# Nanobody edits at the surface of a Marinobacter STAS domain

The nanobody covers a largely helical surface of a STAS domain-containing protein from Marinobacter, along with an adjoining strand and loops. Hydrophobic side chains there are interspersed with charged ones and exposed backbone. All structures and outcomes below are computational predictions, untested by experiment.

Target sequence: MDGYGQGTGSGQEGGSVVTGQAQAQAVNAAGDSLPTFQLAPELLDRDVLALRKLGEGFLAEQGGSACRMDLAGIDRASSVLVSLMLCWKRQAEKQGAALEFTGVSDRLVDLARMGSVADYLGLVG

Starting nanobody: QVQLQESGGGLVQAGGSLRLSCAASGSISSSNLVGWYRQAPGKQREFVAISFGTLTYYAGSVKGRFTISRDNAKNTVYLQMNSLEPEDTAVYYCNVYRSGKSYWGQGTQVTVSA

Structure prediction before any mutation:
């Protein structure tokens, strides 16, 4: 826990703690270490339902805590992937959790912008 | 770099059980996705089971009969297969997804006779 962070200045639990949240936190000692679900391209290719359900389960385990999904292994854009990200973002909102996507390719950001959902997904490109 | 080696395949009668093992040459952490896929003759490789942290997910055709597990001290992933049916006949592949890369084993043959 240092759950998000941050204690020194701060965020680190090992010493100073994050203001405003009791208790937790999380970023790792020198940096940020949120719980992260890495999206495997094999599931996107072979069983999108399994990928969707794993992401849903990952979010459910976080409750209201901040977390991350990493797309660094996926170097293409598809509307299926944007749809999965939207589903996961809506679930995170219902839980009160902050969900961040990382490793998102420029092409996927462009596709999300064409669908007018990039701001909602938090994609800055 | 991770090298994966499956074992435990073989011939078994319908209704029987097998336990597959996948030994990894490097550390596998709970943050890595580990899984089993299979490929029957003339078919595309299909998902069987996956584990991520405390989460598991199974293809519908094997749910309730197969269990994925891992032993982190031995860097080994297992697939316990119970109540085997002839339709489970396939080459079974171990997969680890780590740091943006997929690693695959060579596969182990499972043959279920009627």

Numbering is sequential along each chain and follows no antibody scheme. Every edit is in the binder, and each round is compared with the current lead, initially the starting design.

## Round 1: S31Q and Y57W

With S31Q and Y57W, the binder is predicted to bind much more loosely. Ser31 in CDR1 only grazes target Gln38, while Tyr57 in CDR2 rests against target Ala50 and Lys53. Both replacements add bulk and may crowd the interface, but the variant has no reliable pose in which to check this.

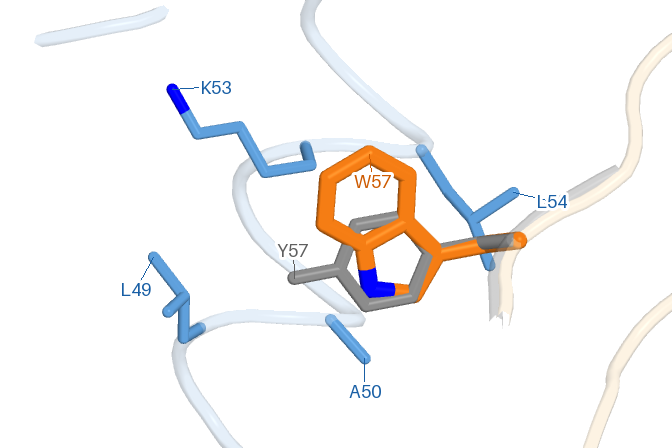
Y57W is overlaid on the earlier pose near target Ala50, Lys53 and Leu54, with the old side chain gray, the new one orange and target residues blue. These views use one predicted model apiece and draw its polar contacts as dashes; the discussion ignores those that don't recur across predictions.

## Round 2: L33Y and S102K

For L33Y with S102K, predicted affinity drops sharply. Leu33 in CDR1 lies against target Phe37 and Gln38, and Ser102 in CDR3 hydrogen-bonds to target Glu42. Lysine could in principle pair with that glutamate, but both new side chains need more room, and the model cannot place the variant with confidence.

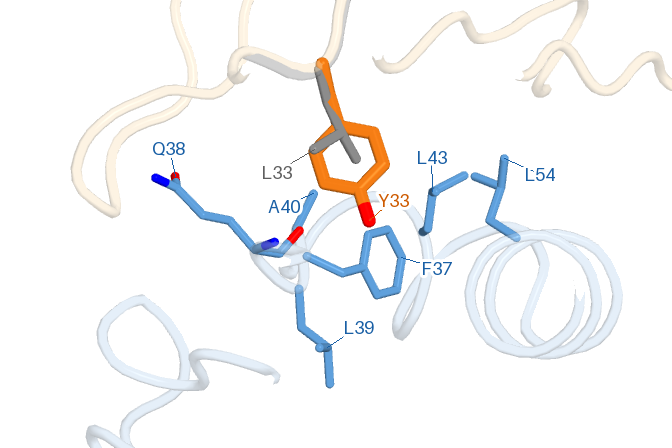
L33Y is overlaid on the earlier pose beside target Phe37 and Gln38.

## Round 3: F52Y and Y97F

The predicted effect of F52Y with Y97F is, in short, much worse binding. Phe52 in CDR2 meets target Phe37 and Phe58. Tyr97 in CDR3 covers target Gln38 through Pro41 and hydrogen-bonds to the backbone of target Leu39 and Gly73. One ring gains a hydroxyl and the other loses one. No dependable pose emerges, and the effects cannot be separated.

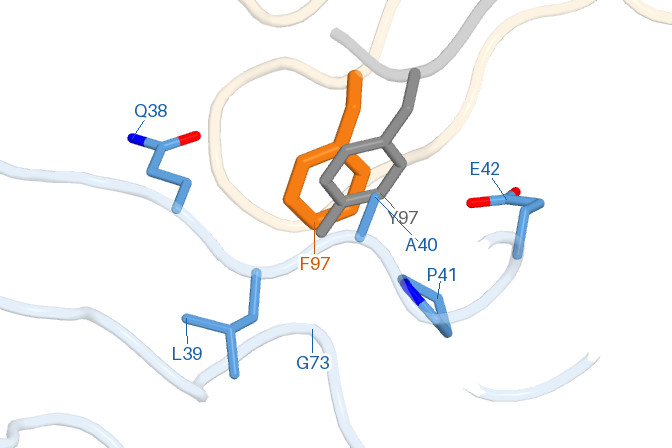
Y97F is shown with target Gln38 through Glu42 and Gly73.

## Round 4: L33Q and Y97F

Once L33Q and Y97F are made, the binder is predicted to bind more tightly, and this variant becomes the current lead. Gln33 keeps leucine's contact with target Phe37 and adds a hydrogen bond to the backbone of target Gln38. Phe97 gives up tyrosine's hydrogen bonds but still covers target Gln38 through Pro41.

Elsewhere, binder Phe52 reaches target Leu54, and the backbone of binder Gly100 hydrogen-bonds to target Gln38. Better polar pairing along the target strand may explain the gain, although neither edit is tested alone.

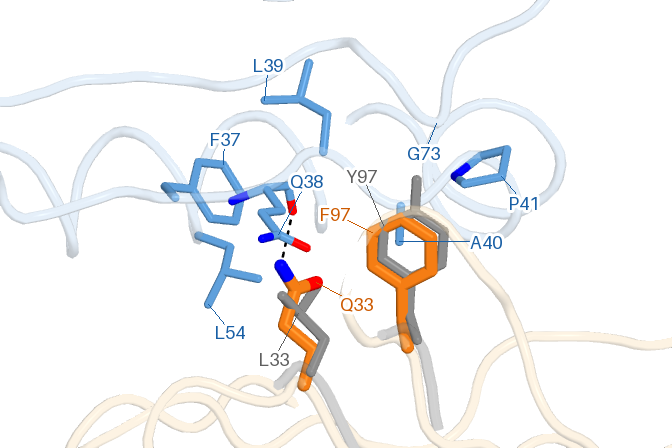
Y97F and L33Q are shown with target Phe37 through Pro41 and Gly73.

## Round 5: I50S and Y57S

Under I50S and Y57S, modelled affinity worsens. Ile50 in CDR2 sits against target Leu43 and Leu54, which serine scarcely reaches. Ser57 touches target Ala50 and hydrogen-bonds to its backbone, but loses target Lys53, which now has the like-charged binder Lys63 nearby. Binder Leu55 also leaves target Leu54, and the Gly100 bond to target Gln38 disappears. Reduced hydrophobic coverage is a plausible cause.

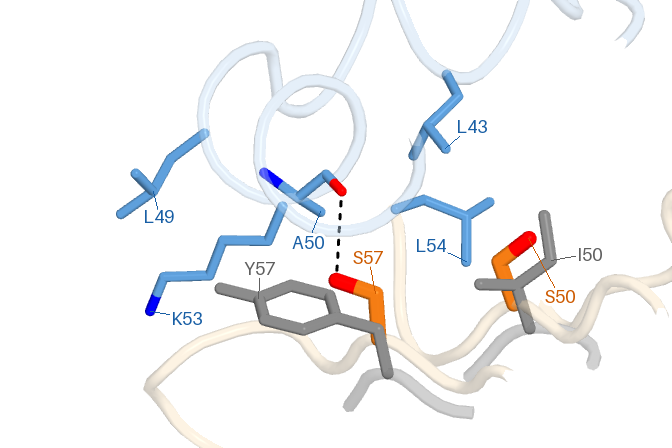
Y57S and I50S are shown with target Leu43, Ala50, Lys53 and Leu54.

## Round 6: L55F

The prediction for L55F is much weaker binding. Leu55 in CDR2 fits against target Leu54, Gly57, Phe58 and Glu61. Phenylalanine keeps these contacts except for Phe58, and binder Phe52 loses target Leu54. The larger, rigid ring probably fits this helical surface poorly and disturbs its neighbor.

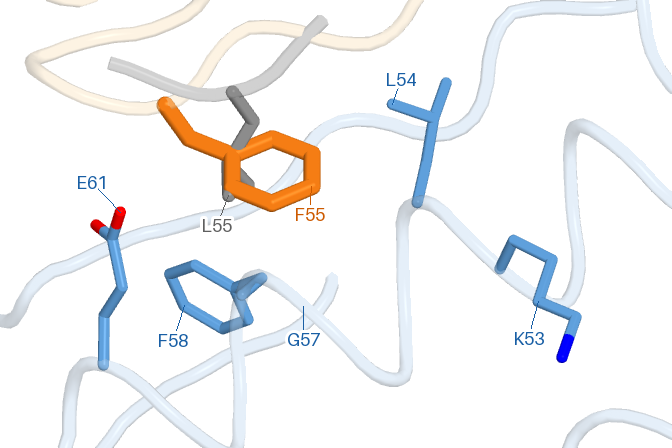
L55F is shown against target Leu54, Gly57, Phe58 and Glu61.

## Round 7: G100S and S102G

With G100S and S102G in CDR3, the binder is expected to hold the target far more loosely. Gly100 bonds to target Gln38 through its backbone, which serine could also do. Glycine at 102, however, removes the hydroxyl that pairs with target Glu42. That loss may matter, but the variant's placement is too uncertain to tell.

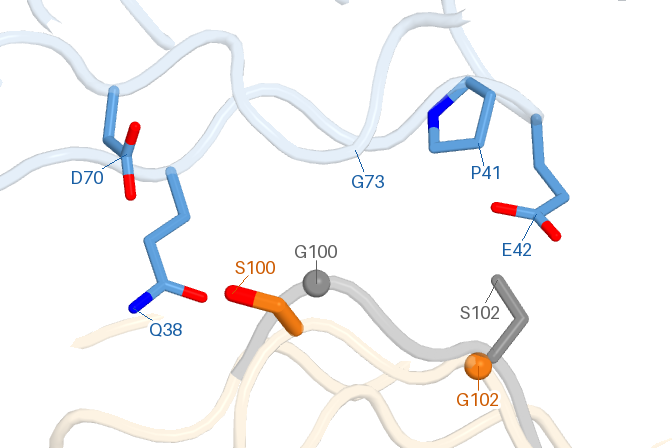
G100S and S102G are overlaid on the earlier pose near target Gln38 and Glu42.

## Round 8: F52Y and T54G

For F52Y with T54G, computed affinity falls steeply. Phe52 lies among target Phe37, Leu54 and Phe58, and Thr54 in CDR2 hydrogen-bonds to target Glu61. The edits bring a hydroxyl to a hydrophobic patch and take one away from a carboxylate. Either could be costly, and no trustworthy pose distinguishes them.

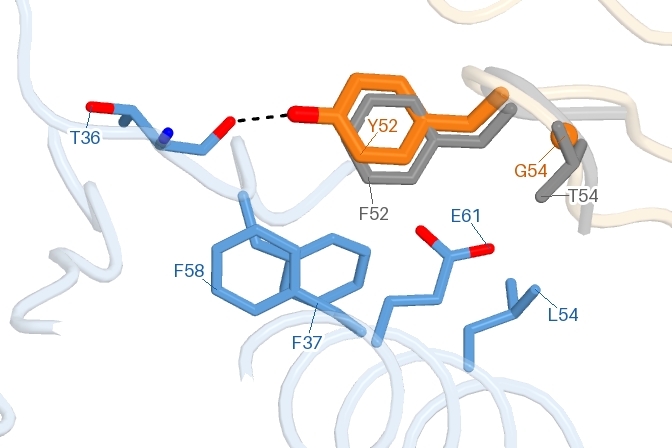
F52Y and T54G are shown with target Phe37, Leu54, Phe58 and Glu61.

## Round 9: F97Y and S102D

F97Y with S102D comes out much worse in predicted binding. The first edit restores the starting tyrosine over target Gln38 through Pro41. The second replaces a hydrogen-bond donor with a negative charge beside target Glu42. Tyrosine is accommodated in the starting design, so repulsion is the likelier problem, though the new contacts are unresolved.

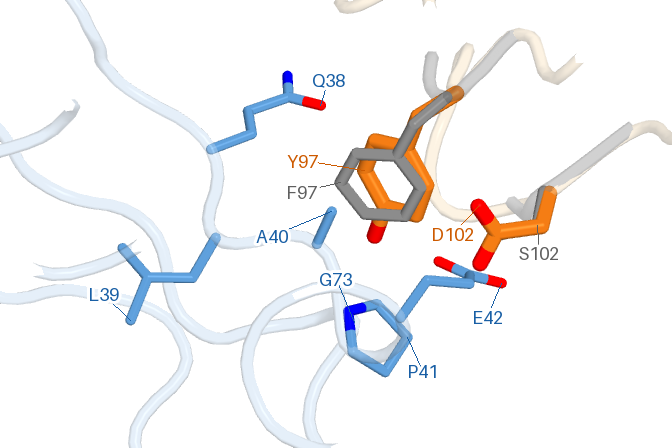
F97Y and S102D are overlaid on the earlier pose near target Gln38 through Glu42.

## Round 10: F52Y and L55I

With F52Y and L55I, the binder is predicted to bind about as before, and the current lead is retained. Tyr52 keeps phenylalanine's contacts with target Phe37, Leu54 and Phe58. Ile55 holds target Leu54 and Gly57 but lets go of Phe58 and Glu61. The pose shifts, and binder Tyr57 gains target Leu49, perhaps in compensation.

Tyrosine at 52 is therefore tolerable in this setting. Losing the contact between binder position 55 and target Phe58 also seems insufficient to explain round 6.

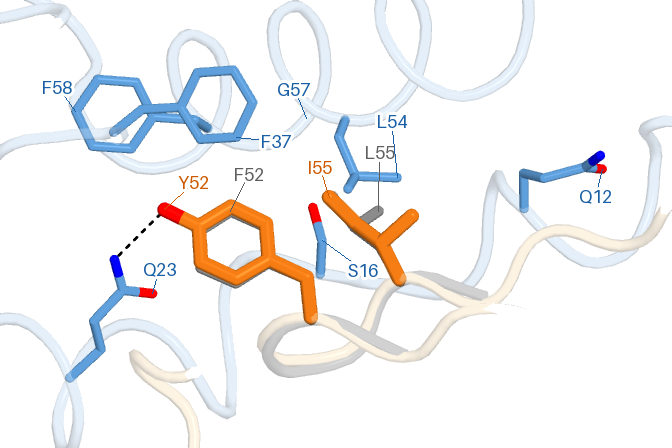
F52Y and L55I are shown near target Phe37, Leu54, Gly57 and Phe58, with the old binder overlaid on the new pose.

## Round 11: Y57F and F97M

For Y57F with F97M, predicted affinity declines heavily. The first edit removes the hydroxyl from the ring beside target Ala50 and Lys53. The second puts a flexible chain in place of the ring covering target Gln38 through Pro41. That stretch may prefer a flat partner, but the pose is unreliable and neither edit is isolated.

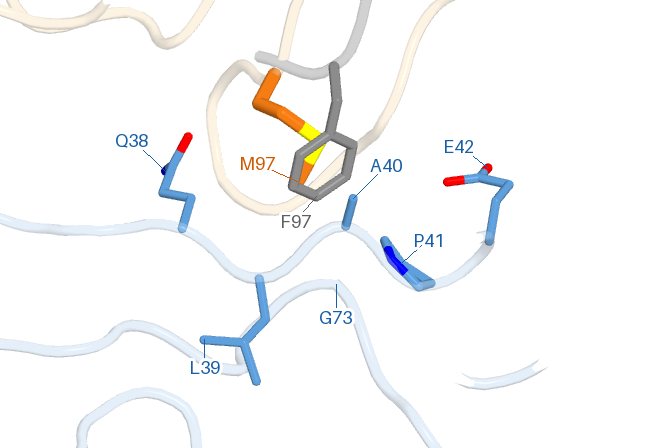
F97M is shown with target Gln38 through Glu42 and Gly73.

## Round 12: S102V

The modelled result of S102V is far worse binding, with no well-defined complex. Valine is branched and nonpolar, and cannot replace serine's hydrogen bond to target Glu42. Because this edit stands alone, it shows that position 102 is sensitive, probably through its polarity, its size or both.

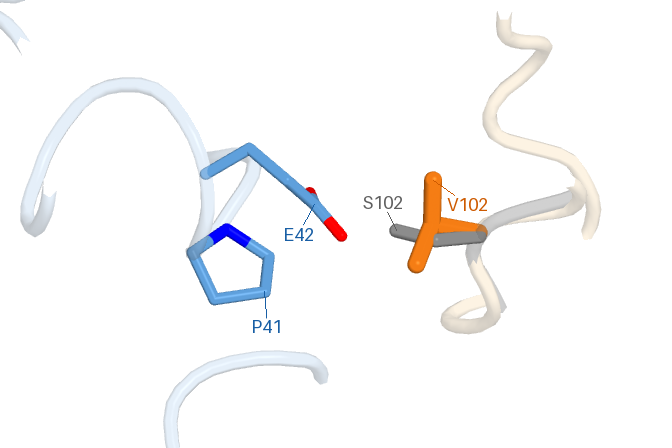
S102V is overlaid on the earlier pose beside target Pro41 and Glu42.

## Round 13: L55P and Y57E

Given L55P and Y57E, the binder is predicted to bind far more weakly. Proline constrains the CDR2 backbone and removes the leucine lying along target Leu54, Gly57, Phe58 and Glu61. Glutamate could attract target Lys53, but sacrifices the ring against that residue and Ala50. No credible pose shows which change matters more.

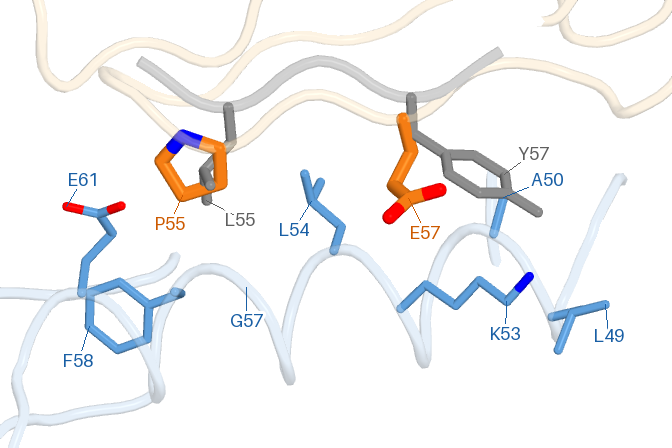
L55P and Y57E are shown with target Ala50, Lys53, Leu54, Gly57, Phe58 and Glu61.

## Round 14: G100N

With G100N, predicted affinity improves, and the variant becomes the current lead. Asn100 keeps glycine's backbone hydrogen bond to target Gln38. It also hydrogen-bonds to target Asp70 and settles against target Ala72 and Gly73. The gain belongs to this edit, and probably arises because a compact amide extends the interface while offering the carboxylate a donor.

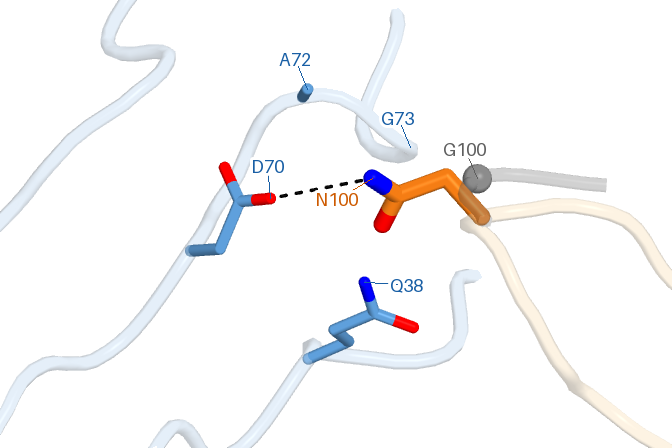
G100N is shown with target Gln38, Asp70, Ala72 and Gly73.

## Round 15: N100K and S102H

N100K with S102H is much worse by prediction. Lysine replaces the amide fitted against target Asp70, Ala72 and Gly73, and histidine replaces the serine bonded to target Glu42. Both could interact with acidic residues, but may be too large here. The model finds no convincing arrangement, leaving the cause open.

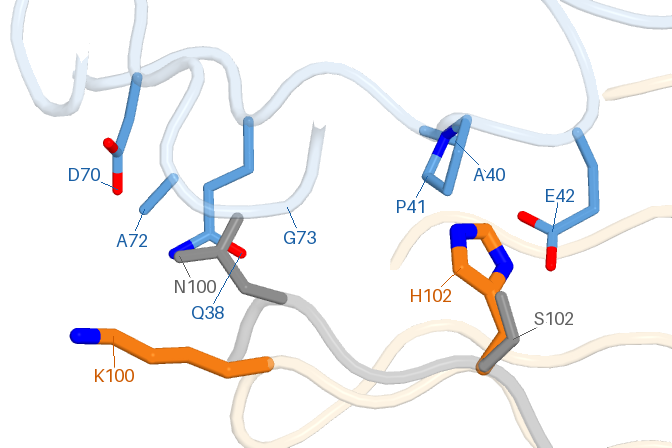
N100K and S102H are overlaid on the earlier pose near target Glu42, Asp70, Ala72 and Gly73.

## Round 16: S102D

With S102D alone, the binder is expected to bind much more loosely, and its position becomes uncertain. Aspartate removes serine's donor and would set a negative charge beside target Glu42. This edit could thus account for round 9 without any penalty from tyrosine, although the lead has since changed.

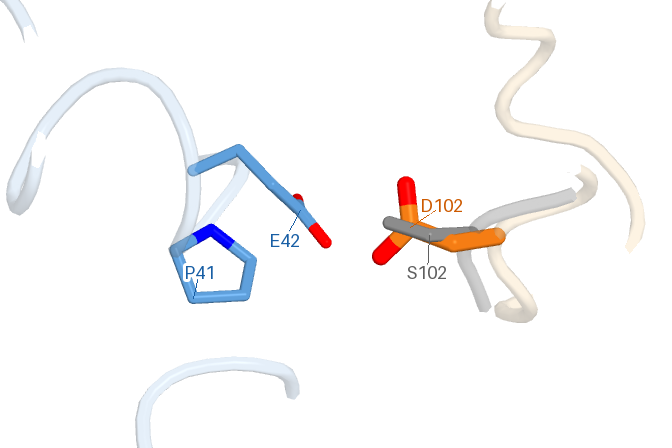
S102D is overlaid on the earlier pose beside target Pro41 and Glu42.

## Round 17: T54S and Y57Q

For T54S with Y57Q, computed affinity improves, making this variant the current lead. Ser54 preserves threonine's hydrogen bond to target Glu61. By this stage Tyr57 lies against target Lys53 and Leu54 and hydrogen-bonds to the Lys53 backbone. Gln57 keeps the packing but loses that bond, and binder Lys63 comes close to the like-charged target Lys53. These contacts do not explain the gain, and neither edit can be credited separately.

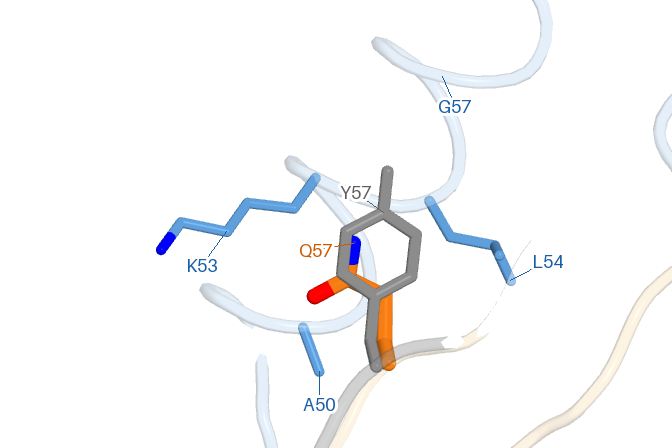
Y57Q is shown with target Ala50, Lys53, Leu54 and Gly57.

## The best design

The round 17 variant is the best overall, carrying L33Q, T54S, Y57Q, Y97F and G100N. Its interface is modelled with confidence, and its predicted binding is far better than that of the starting design.

Final nanobody: QVQLQESGGGLVQAGGSLRLSCAASGSISSSNQVGWYRQAPGKQREFVAISFGSLTQYAGSVKGRFTISRDNAKNTVYLQMNSLEPEDTAVYYCNVFRSNKSYWGQGTQVTVSA

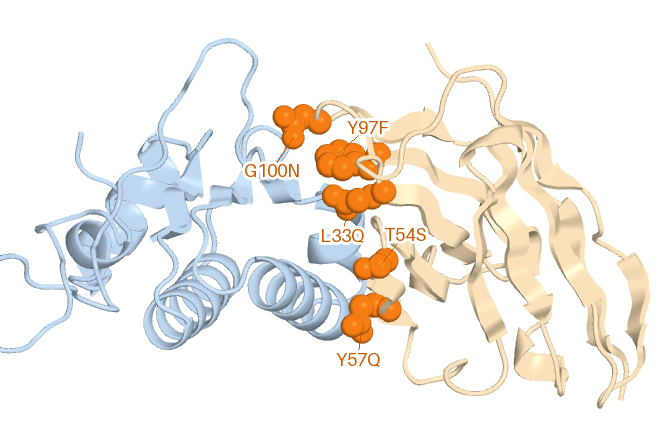
The whole final complex is shown with the target pale blue, the binder pale orange and side chains that differ from the start as orange spheres.

## What this target wants from a binder

The predictions favor a hydrophobic center, with binder Ile50, Phe52 and Leu55 covering target Phe37, Leu43, Leu54 and Phe58, and Phe97 lying over target Gln38 through Pro41. The unedited framework contributes too: binder Phe47 meets target Leu43, Asp47 and Ala50, Tyr37 and Trp104 meet target Glu42, and Gln44 and the Arg45 backbone hydrogen-bond to target Arg46.

Around that center, the predictions favor neutral polar side chains. Binder Gln33 bonds to the backbone of target Gln38, and Gln57 lies along target Lys53 and Leu54, though both arrive in paired edits. Compact donors suit the target's acids: Ser54 for Glu61, Asn100 for Asp70 and Ser102 for Glu42.

The clearest changes to avoid are phenylalanine at binder position 55 and valine or aspartate at 102, each of which sharply weakens predicted binding on its own. Every variant that replaces Ser102 fares much worse. Paired edits also caution, less firmly, against shrinking Ile50, removing the hydroxyl at 54 or giving up the aromatic ring at 97.